Designing a minibinder against an L,D-transpeptidase domain

How can a small helical protein grip a surface made mostly of loops? This site mixed aromatic rings, which favor burial, with charged side chains and backbone groups, which need water or a polar partner. The target was an L,D-TPase catalytic domain-containing protein from Gammaproteobacteria incertae sedis. Nothing was measured here: all structures and outcomes came from computational prediction.

Target: MFNAHPLLHLLLYLVIFSAPAAAEQRSLLIDTEQLTLQVIEGTKTPLTLEQISIGRNGTTQEKVRFDKRTPLGHFKIAWITRDTPFQLFIGFDYPNRAVVDQALADKRIDRHTYQRIRKYLDAGQTPPQRTRLGGYLGIHGIGKGDPDIHATYNWTNGCIALTNEQVEQLAEWIEVGTPIEIR

Starting binder, 91 residues: MTLKEKIYEVLYKLFPDVDHEVIMIIIYLMSGKLPPGMGPSKSEKKFYNEFVKLVEAGNIEEAREAAKQYNEKLKKEYENDDDDDDDDDDE

This is the structural model for those sequences.
Amino acid sequence: MFNAHPLLHLLLYLVIFSAPAAAEQRSLLIDTEQLTLQVIEGTKTPLTLEQISIGRNGTTQEKVRFDKRTPLGHFKIAWITRDTPFQLFIGFDYPNRAVVDQALADKRIDRHTYQRIRKYLDAGQTPPQRTRLGGYLGIHGIGKGDPDIHATYNWTNGCIALTNEQVEQLAEWIEVGTPIEIR
Amino acid sequence: MTLKEKIYEVLYKLFPDVDHEVIMIIIYLMSGKLPPGMGPSKSEKKFYNEFVKLVEAGNIEEAREAAKQYNEKLKKEYENDDDDDDDDDDE
């Protein structure tokens, strides 16, 4: 009788002390044609946000400063802050190495600008955000902005805008380093 | 309202007519926490100080106009300086 209890307690302890579930790998998929943002977790899609807003001039594979386009490609969350009028700001790693390498190859930047940006990237630092490639890109809420404008238009200068409720939902699924695909 | 809250109220009114980078310049200078690649230029500091003074004085429409004028200045510099638009303050 008592022997069954110790064995049961051992099994319970083994269950309790099982290695914690591996941190679930998560990524974001932003579909600029459907205007959706999905959290991807393995084969699951635990969150889908609809009616997002992108750059007022659409998208590009060859972004430059002031084009008001959302860049297509692969990025990562680089910082997250609530010190913003937009409810939450989730900054991208733009321009990243892939962007800068392509921009040199297609002559959107010269070699001096390339080397200056690469100096920061090679040091693991945020690169200059005001080069000919632009910057200050991310995902954010509307803050106290007009929800009817948000629902009707792509209105950003290149960021991805969500409702305040949506960006708060998204916040539960992300961290610095979370991969992002914008297609 | 605090000065920060007053500034945020003006920033909502700038959107979308002023490019996001001008809004972000104001936010980062107000926070005092600029990343290494985002260090402020002399013109950015001058604009920020003018903008803050106008908001603090309750001159909200003048603050909005100052931000719009600064945005147009940046766009004209970009358009006119195709080969050298990133050079000056790094040297």

The binder had four helices and an acidic tail. Helix 1 lay against the target's D83 to P85, helix 2 against its Y136, helix 3 against its R130, and helix 4 against its F66. Each trial mutated the running best, initially this design, and was compared with it.

Trial 1. D82G and D90S, both in the tail, were predicted to be neutral, and the starting design stayed. Neither aspartate had held a steady contact. The glycine only grazed the target's R132 and the serine found no partner, so these two charges appeared dispensable.

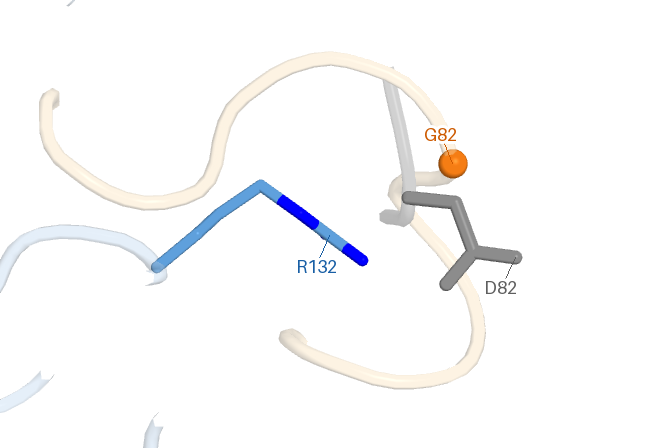
D82G near the target's R132, with the old side chain gray, the new one orange and target residues blue. Only one of the repeated predictions is pictured each time, with dashes for its possible hydrogen bonds; a bond that most other predictions lack is treated as absent in the text.

Trial 2. With K4H in helix 1 and E44K in helix 3, computed binding went down sharply. The binder's K4 had formed a salt bridge with the target's D83, and its E44 with the target's R130. The mutant could not be placed reliably. Histidine is mostly uncharged and lysine repels arginine, so either mutation could have been responsible.

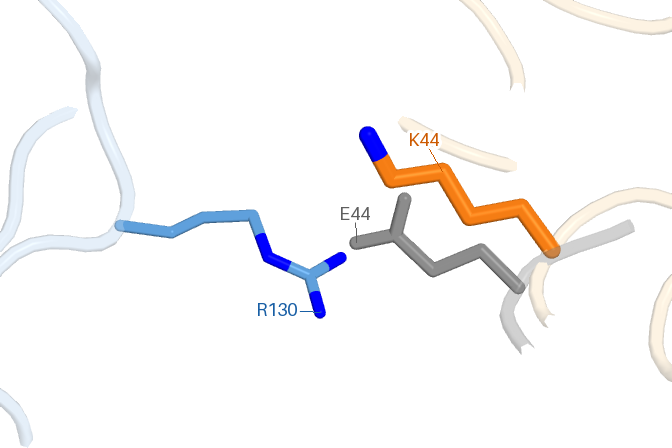
E44K and the target's R130.

Trial 3. Y78W, in helix 4, gave a poorer predicted binder. Tyrosine had rested against the target's R65, F66 and R132. Tryptophan kept F66 and R132 but traded R65 for V64, suggesting that the larger ring fitted this spot less well.

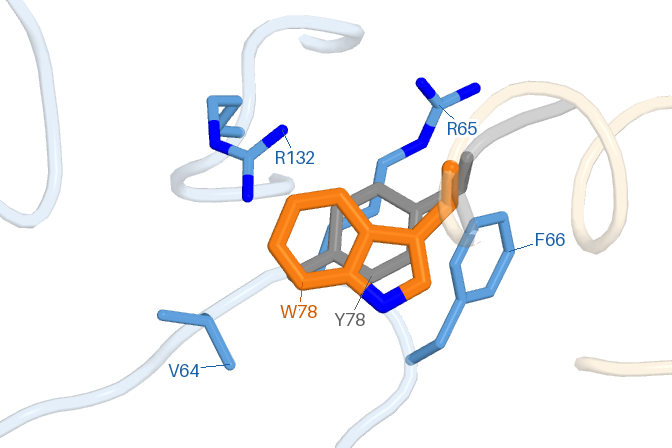
Y78W with the target's V64, R65, F66 and R132.

Trial 4. Y12D in helix 1 and E21W in helix 2 were predicted to be strongly deleterious, leaving no trustworthy model of the complex. The tyrosine had hydrogen-bonded to the backbone of the target's P85 and touched G143 and K144. The glutamate had paired with the target's R65, beside F66 and Y136. A new charge near backbone carbonyls, or a bulky ring replacing a salt bridge, might explain the loss.

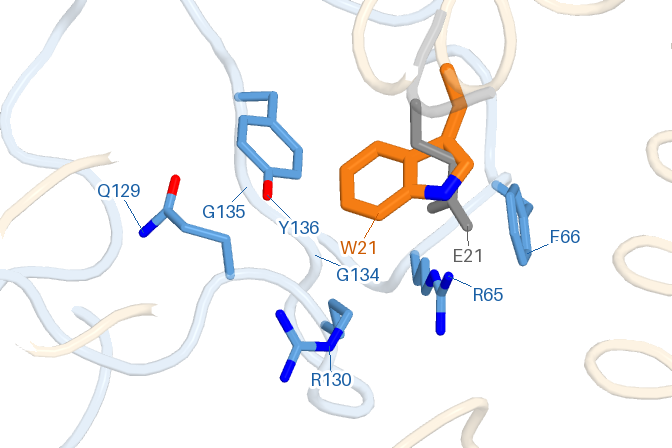
E21W with target residues including R65, F66 and Y136.

Trial 5. D19T, just before helix 2, and D82E in the tail left predicted binding unchanged, and were not kept. Threonine lay against the target's F66 as aspartate had, while position 82 still had no steady partner. The contact with F66 apparently needed no charge.

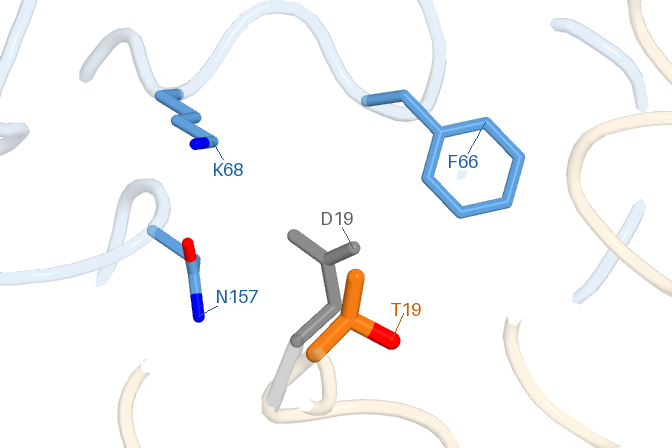
D19T with the target's F66, K68 and N157.

Trial 6. The tail mutation D85Q was predicted to be neutral and was set aside. Neither side chain engaged the target consistently, which probably made the charge unimportant in this design.

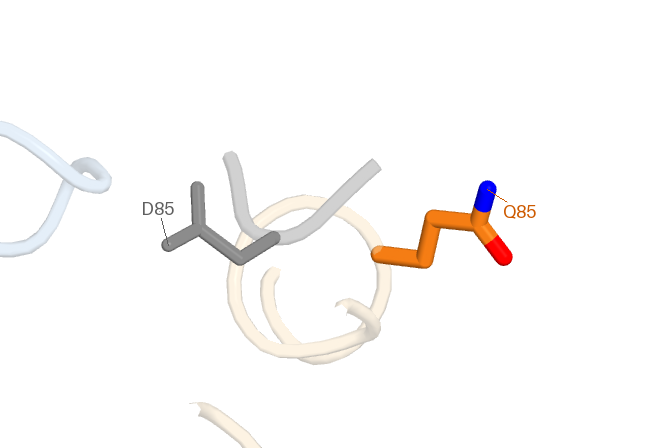
D85Q, with the old binder overlaid on the new pose and no target residue near enough to draw.

Trial 7. L11A, in helix 1, greatly reduced predicted binding. Leucine had covered the target's P85, and alanine no longer reached it. The binder's neighboring Y12 also lost its hydrogen bond to the P85 backbone and gained one to the target's G145. The leucine probably both buried the proline and held the helix in position.

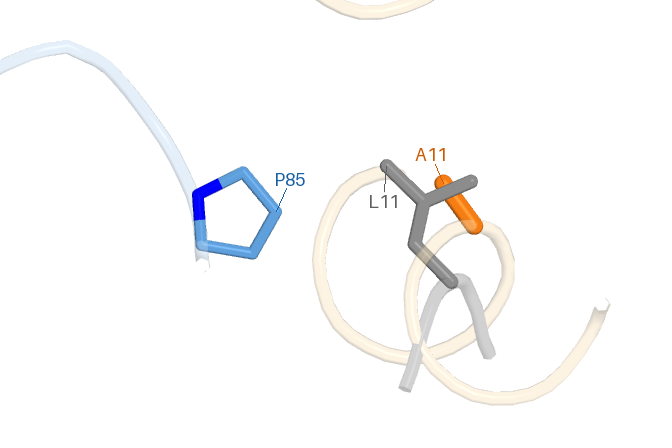
L11A and the target's P85.

Trial 8. M24A in helix 2 and M38S in the following loop produced a better predicted binder, which became the running best. Alanine kept methionine's contact with the target's Y136 but gave up F89. Position 38 exchanged packing against the target's Q129 for a hydrogen bond to R130, which the binder's I25 now touched too. Smaller side chains may have allowed a closer fit, though neither mutation was tested alone.

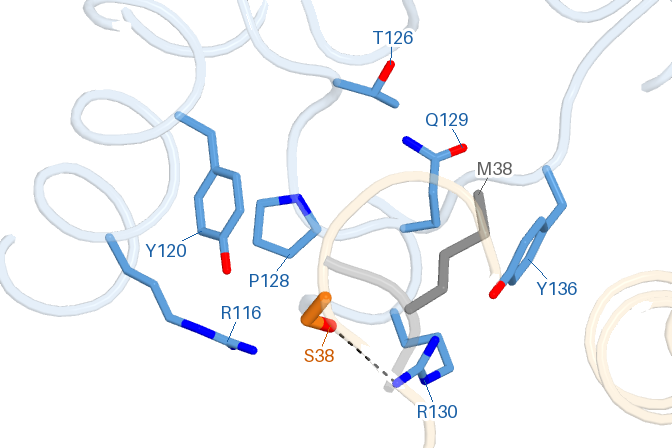
M38S with target residues including Q129, R130 and Y136.

Trial 9. K75I, in helix 4, improved predicted binding and was carried forward. Both side chains leaned on the target's F66, so the contacts alone did not explain the gain. Isoleucine plausibly made a better hydrophobic partner for the ring, and it removed a positive charge that had sat near the target's K68 in the starting design.

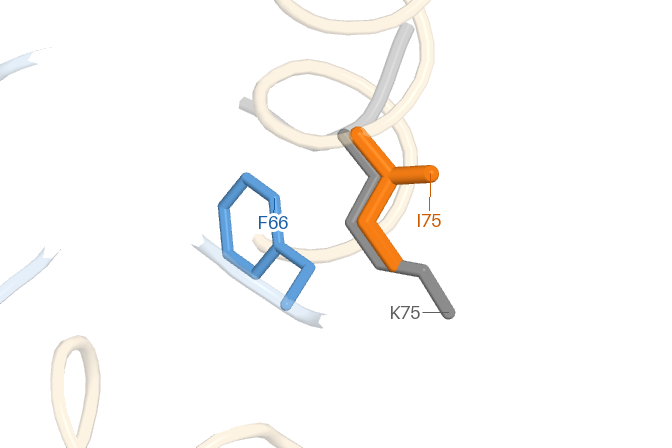
K75I and the target's F66.

Trial 10. Computed binding went down with P40M, in the loop before helix 3, and L74M in helix 4. Position 74 still met the target's F66, while position 40 went from brushing R130 to brushing Y136. The binder's H20 lost its hydrogen bond to the target's G135 backbone and its contact with Y136. Replacing a rigid proline, or reshaping the side chain at F66, may have shifted helix 2.

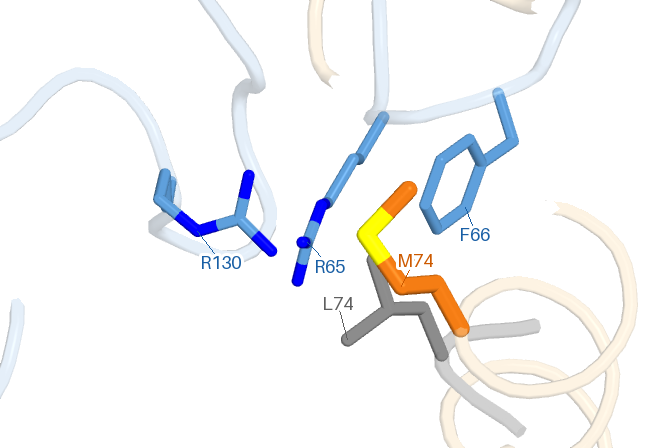
L74M with the target's R65, F66 and R130.

Trial 11. The loop mutations D19S and P35H were predicted to be deleterious. Aspartate had sat against the target's F66 and proline against its W79, but the replacements only skimmed those rings. The binder's I25 also left the target's R130 and Y136. Looser packing was a likely cause, although the two mutations could not be separated.

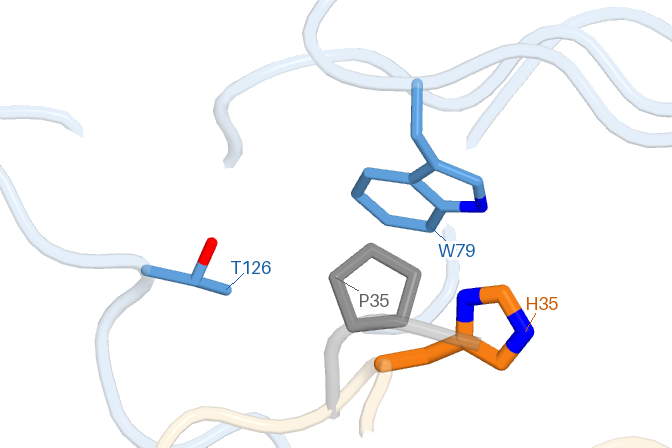
P35H with the target's W79 and T126.

Trial 12. I25D in helix 2, together with G37K in the following loop, made a far poorer predicted binder. Isoleucine had nestled against the target's R130 and Y136, whereas aspartate formed only a salt bridge with R130. Lysine lost glycine's light contact with the target's Y120 and T126 to P128, and the binder's S38 and G39 lost their hydrogen bonds to R130. The new ion pair apparently could not compensate.

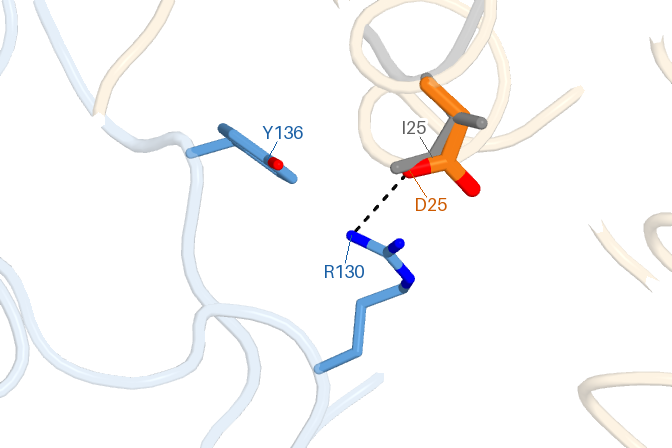
I25D with the target's R130 and Y136.

Trial 13. After L74Y, in helix 4, computed binding fell steeply. Tyrosine kept leucine's contact with the target's F66 and added packing and a hydrogen bond to R65. However, the target's R132 lost its hydrogen bond to the backbone of the binder's Y78 and its salt bridge with the binder's D81. The ring may have pushed the end of the helix away.

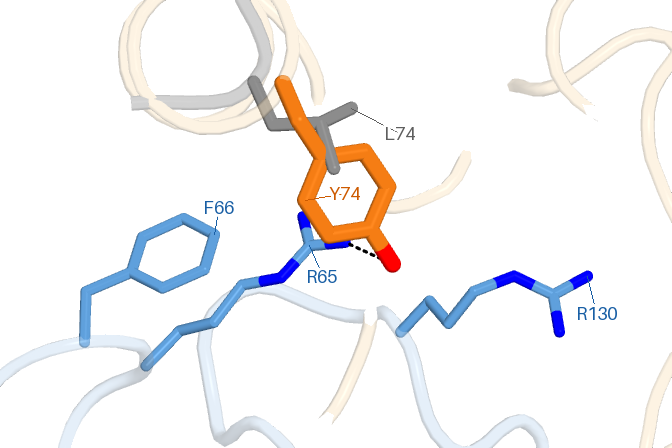
L74Y with the target's R65, F66 and R130.

Trial 14. With L11M in helix 1 and Y78M in helix 4, predicted binding was essentially unchanged, and the running best stood. Methionine 11 still covered the target's P85. Methionine 78 preserved the contacts with the target's R65, F66 and R132, including the backbone hydrogen bond. Unlike the earlier alanine and tryptophan, these flexible side chains seemed able to fill the same spaces.

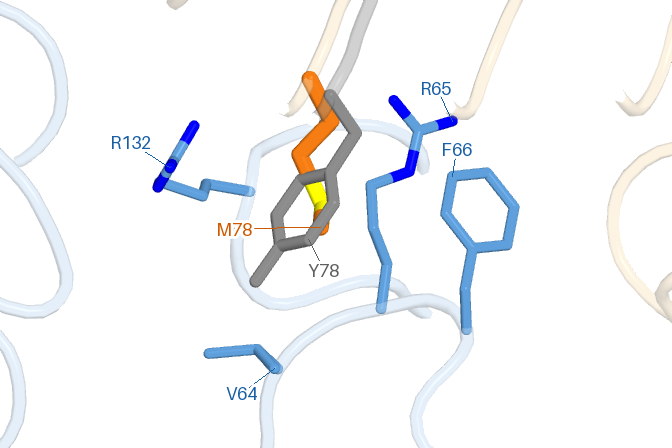
Y78M with the target's V64, R65, F66 and R132.

Trial 15. D81E and D87E, in the tail, were predicted to be neutral and were not retained. Glutamate 81 maintained the salt bridge with the target's R132, and position 87 remained without a steady partner. The pairing seemed to tolerate either length of acid.

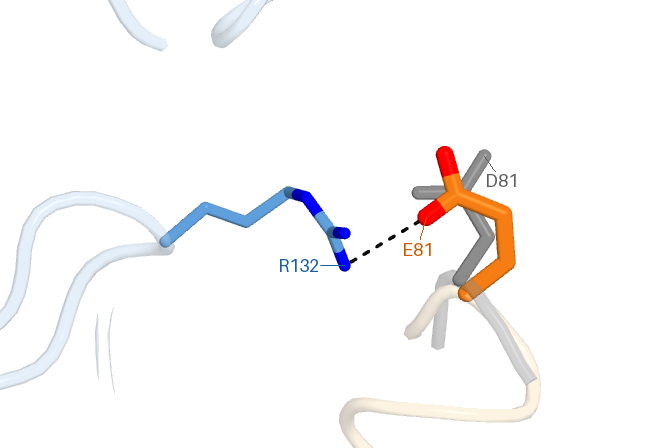
D81E and the target's R132.

Trial 16. Y12N in helix 1 and H20Q in helix 2 were predicted to be beneficial, giving a new running best. Tyrosine had lain against the target's P85 and K144. Asparagine kept K144 and hydrogen-bonded to the backbone of P85, I142, K144 and G145. Glutamine retained histidine's hold on the target's G135 backbone and Y136, but left N157, which now bonded to the backbone of the binder's V18. An amide can donate hydrogen bonds, unlike the aspartate of trial 4, which may explain its fit at position 12. The gain, however, belonged to the pair.

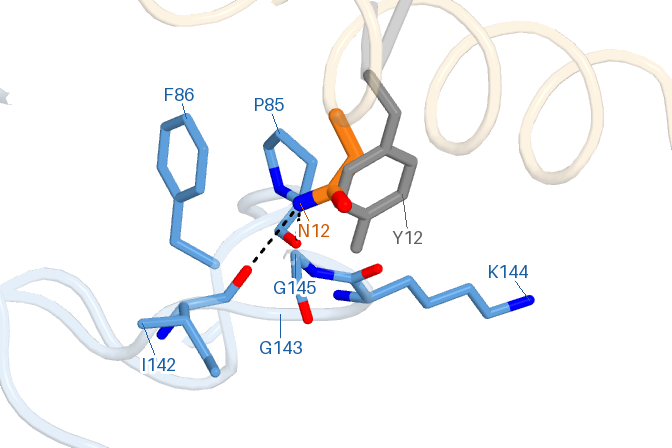
Y12N with target residues including P85, I142, K144 and G145.

Trial 17. Y28Q in helix 2 and D87L in the tail reduced predicted binding. The tyrosine had packed against the target's Y136, which glutamine scarcely reached. Leucine, replacing an unpartnered aspartate, only grazed the target's R130. Lost aromatic packing was a plausible cause, though it was not isolated.

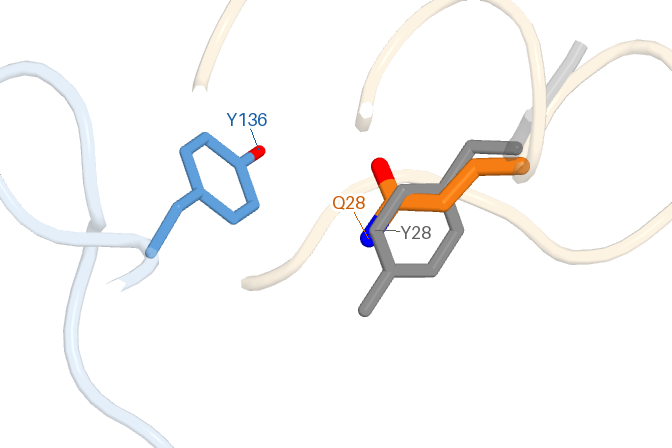
Y28Q and the target's Y136.

The best design came from trial 16 and carried Y12N, H20Q, M24A, M38S and K75I. It was a far better predicted binder than the start, with a confidently modelled interface.

Final binder: MTLKEKIYEVLNKLFPDVDQEVIAIIIYLMSGKLPPGSGPSKSEKKFYNEFVKLVEAGNIEEAREAAKQYNEKLIKEYENDDDDDDDDDDE

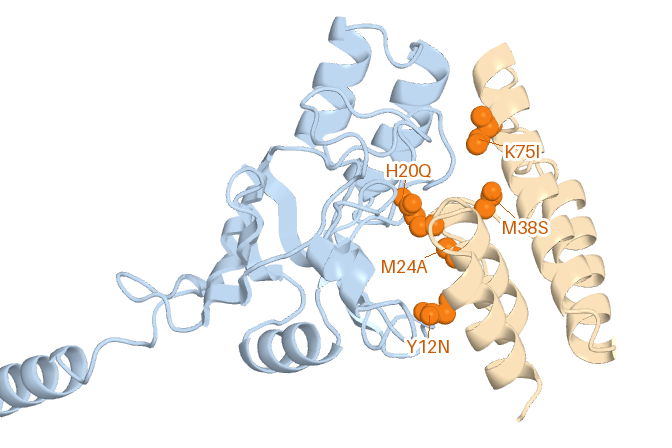
The final complex, with the target pale blue, the binder pale orange and side chains that differ from the start as orange spheres.

So what did this target want? The predictions favored hydrophobic cover of the right size: leucine or methionine at binder position 11 over the target's P85, and L74, I75 and tyrosine or methionine at 78 around its F66. Against the target's Y136, they favored designs with the binder's small A24 and aromatic Y28, with I25 beside the target's R130.

Along the target's exposed backbone, they favored neutral amides at binder positions 12 and 20, tested only together. The best design also kept complementary charges, with the binder's K4, E21, E44 and D81 facing the target's D83, R65, R130 and R132, respectively.

The predictions disfavored shrinking binder position 11 or enlarging 74 or 78. Paired trials also cautioned against acids at 12 or 25, lysine at 37 or 44, tryptophan at 21, and replacing the prolines at 35 and 40. Most tail changes made little difference, and a new polar contact was not worth disturbing the fit around it.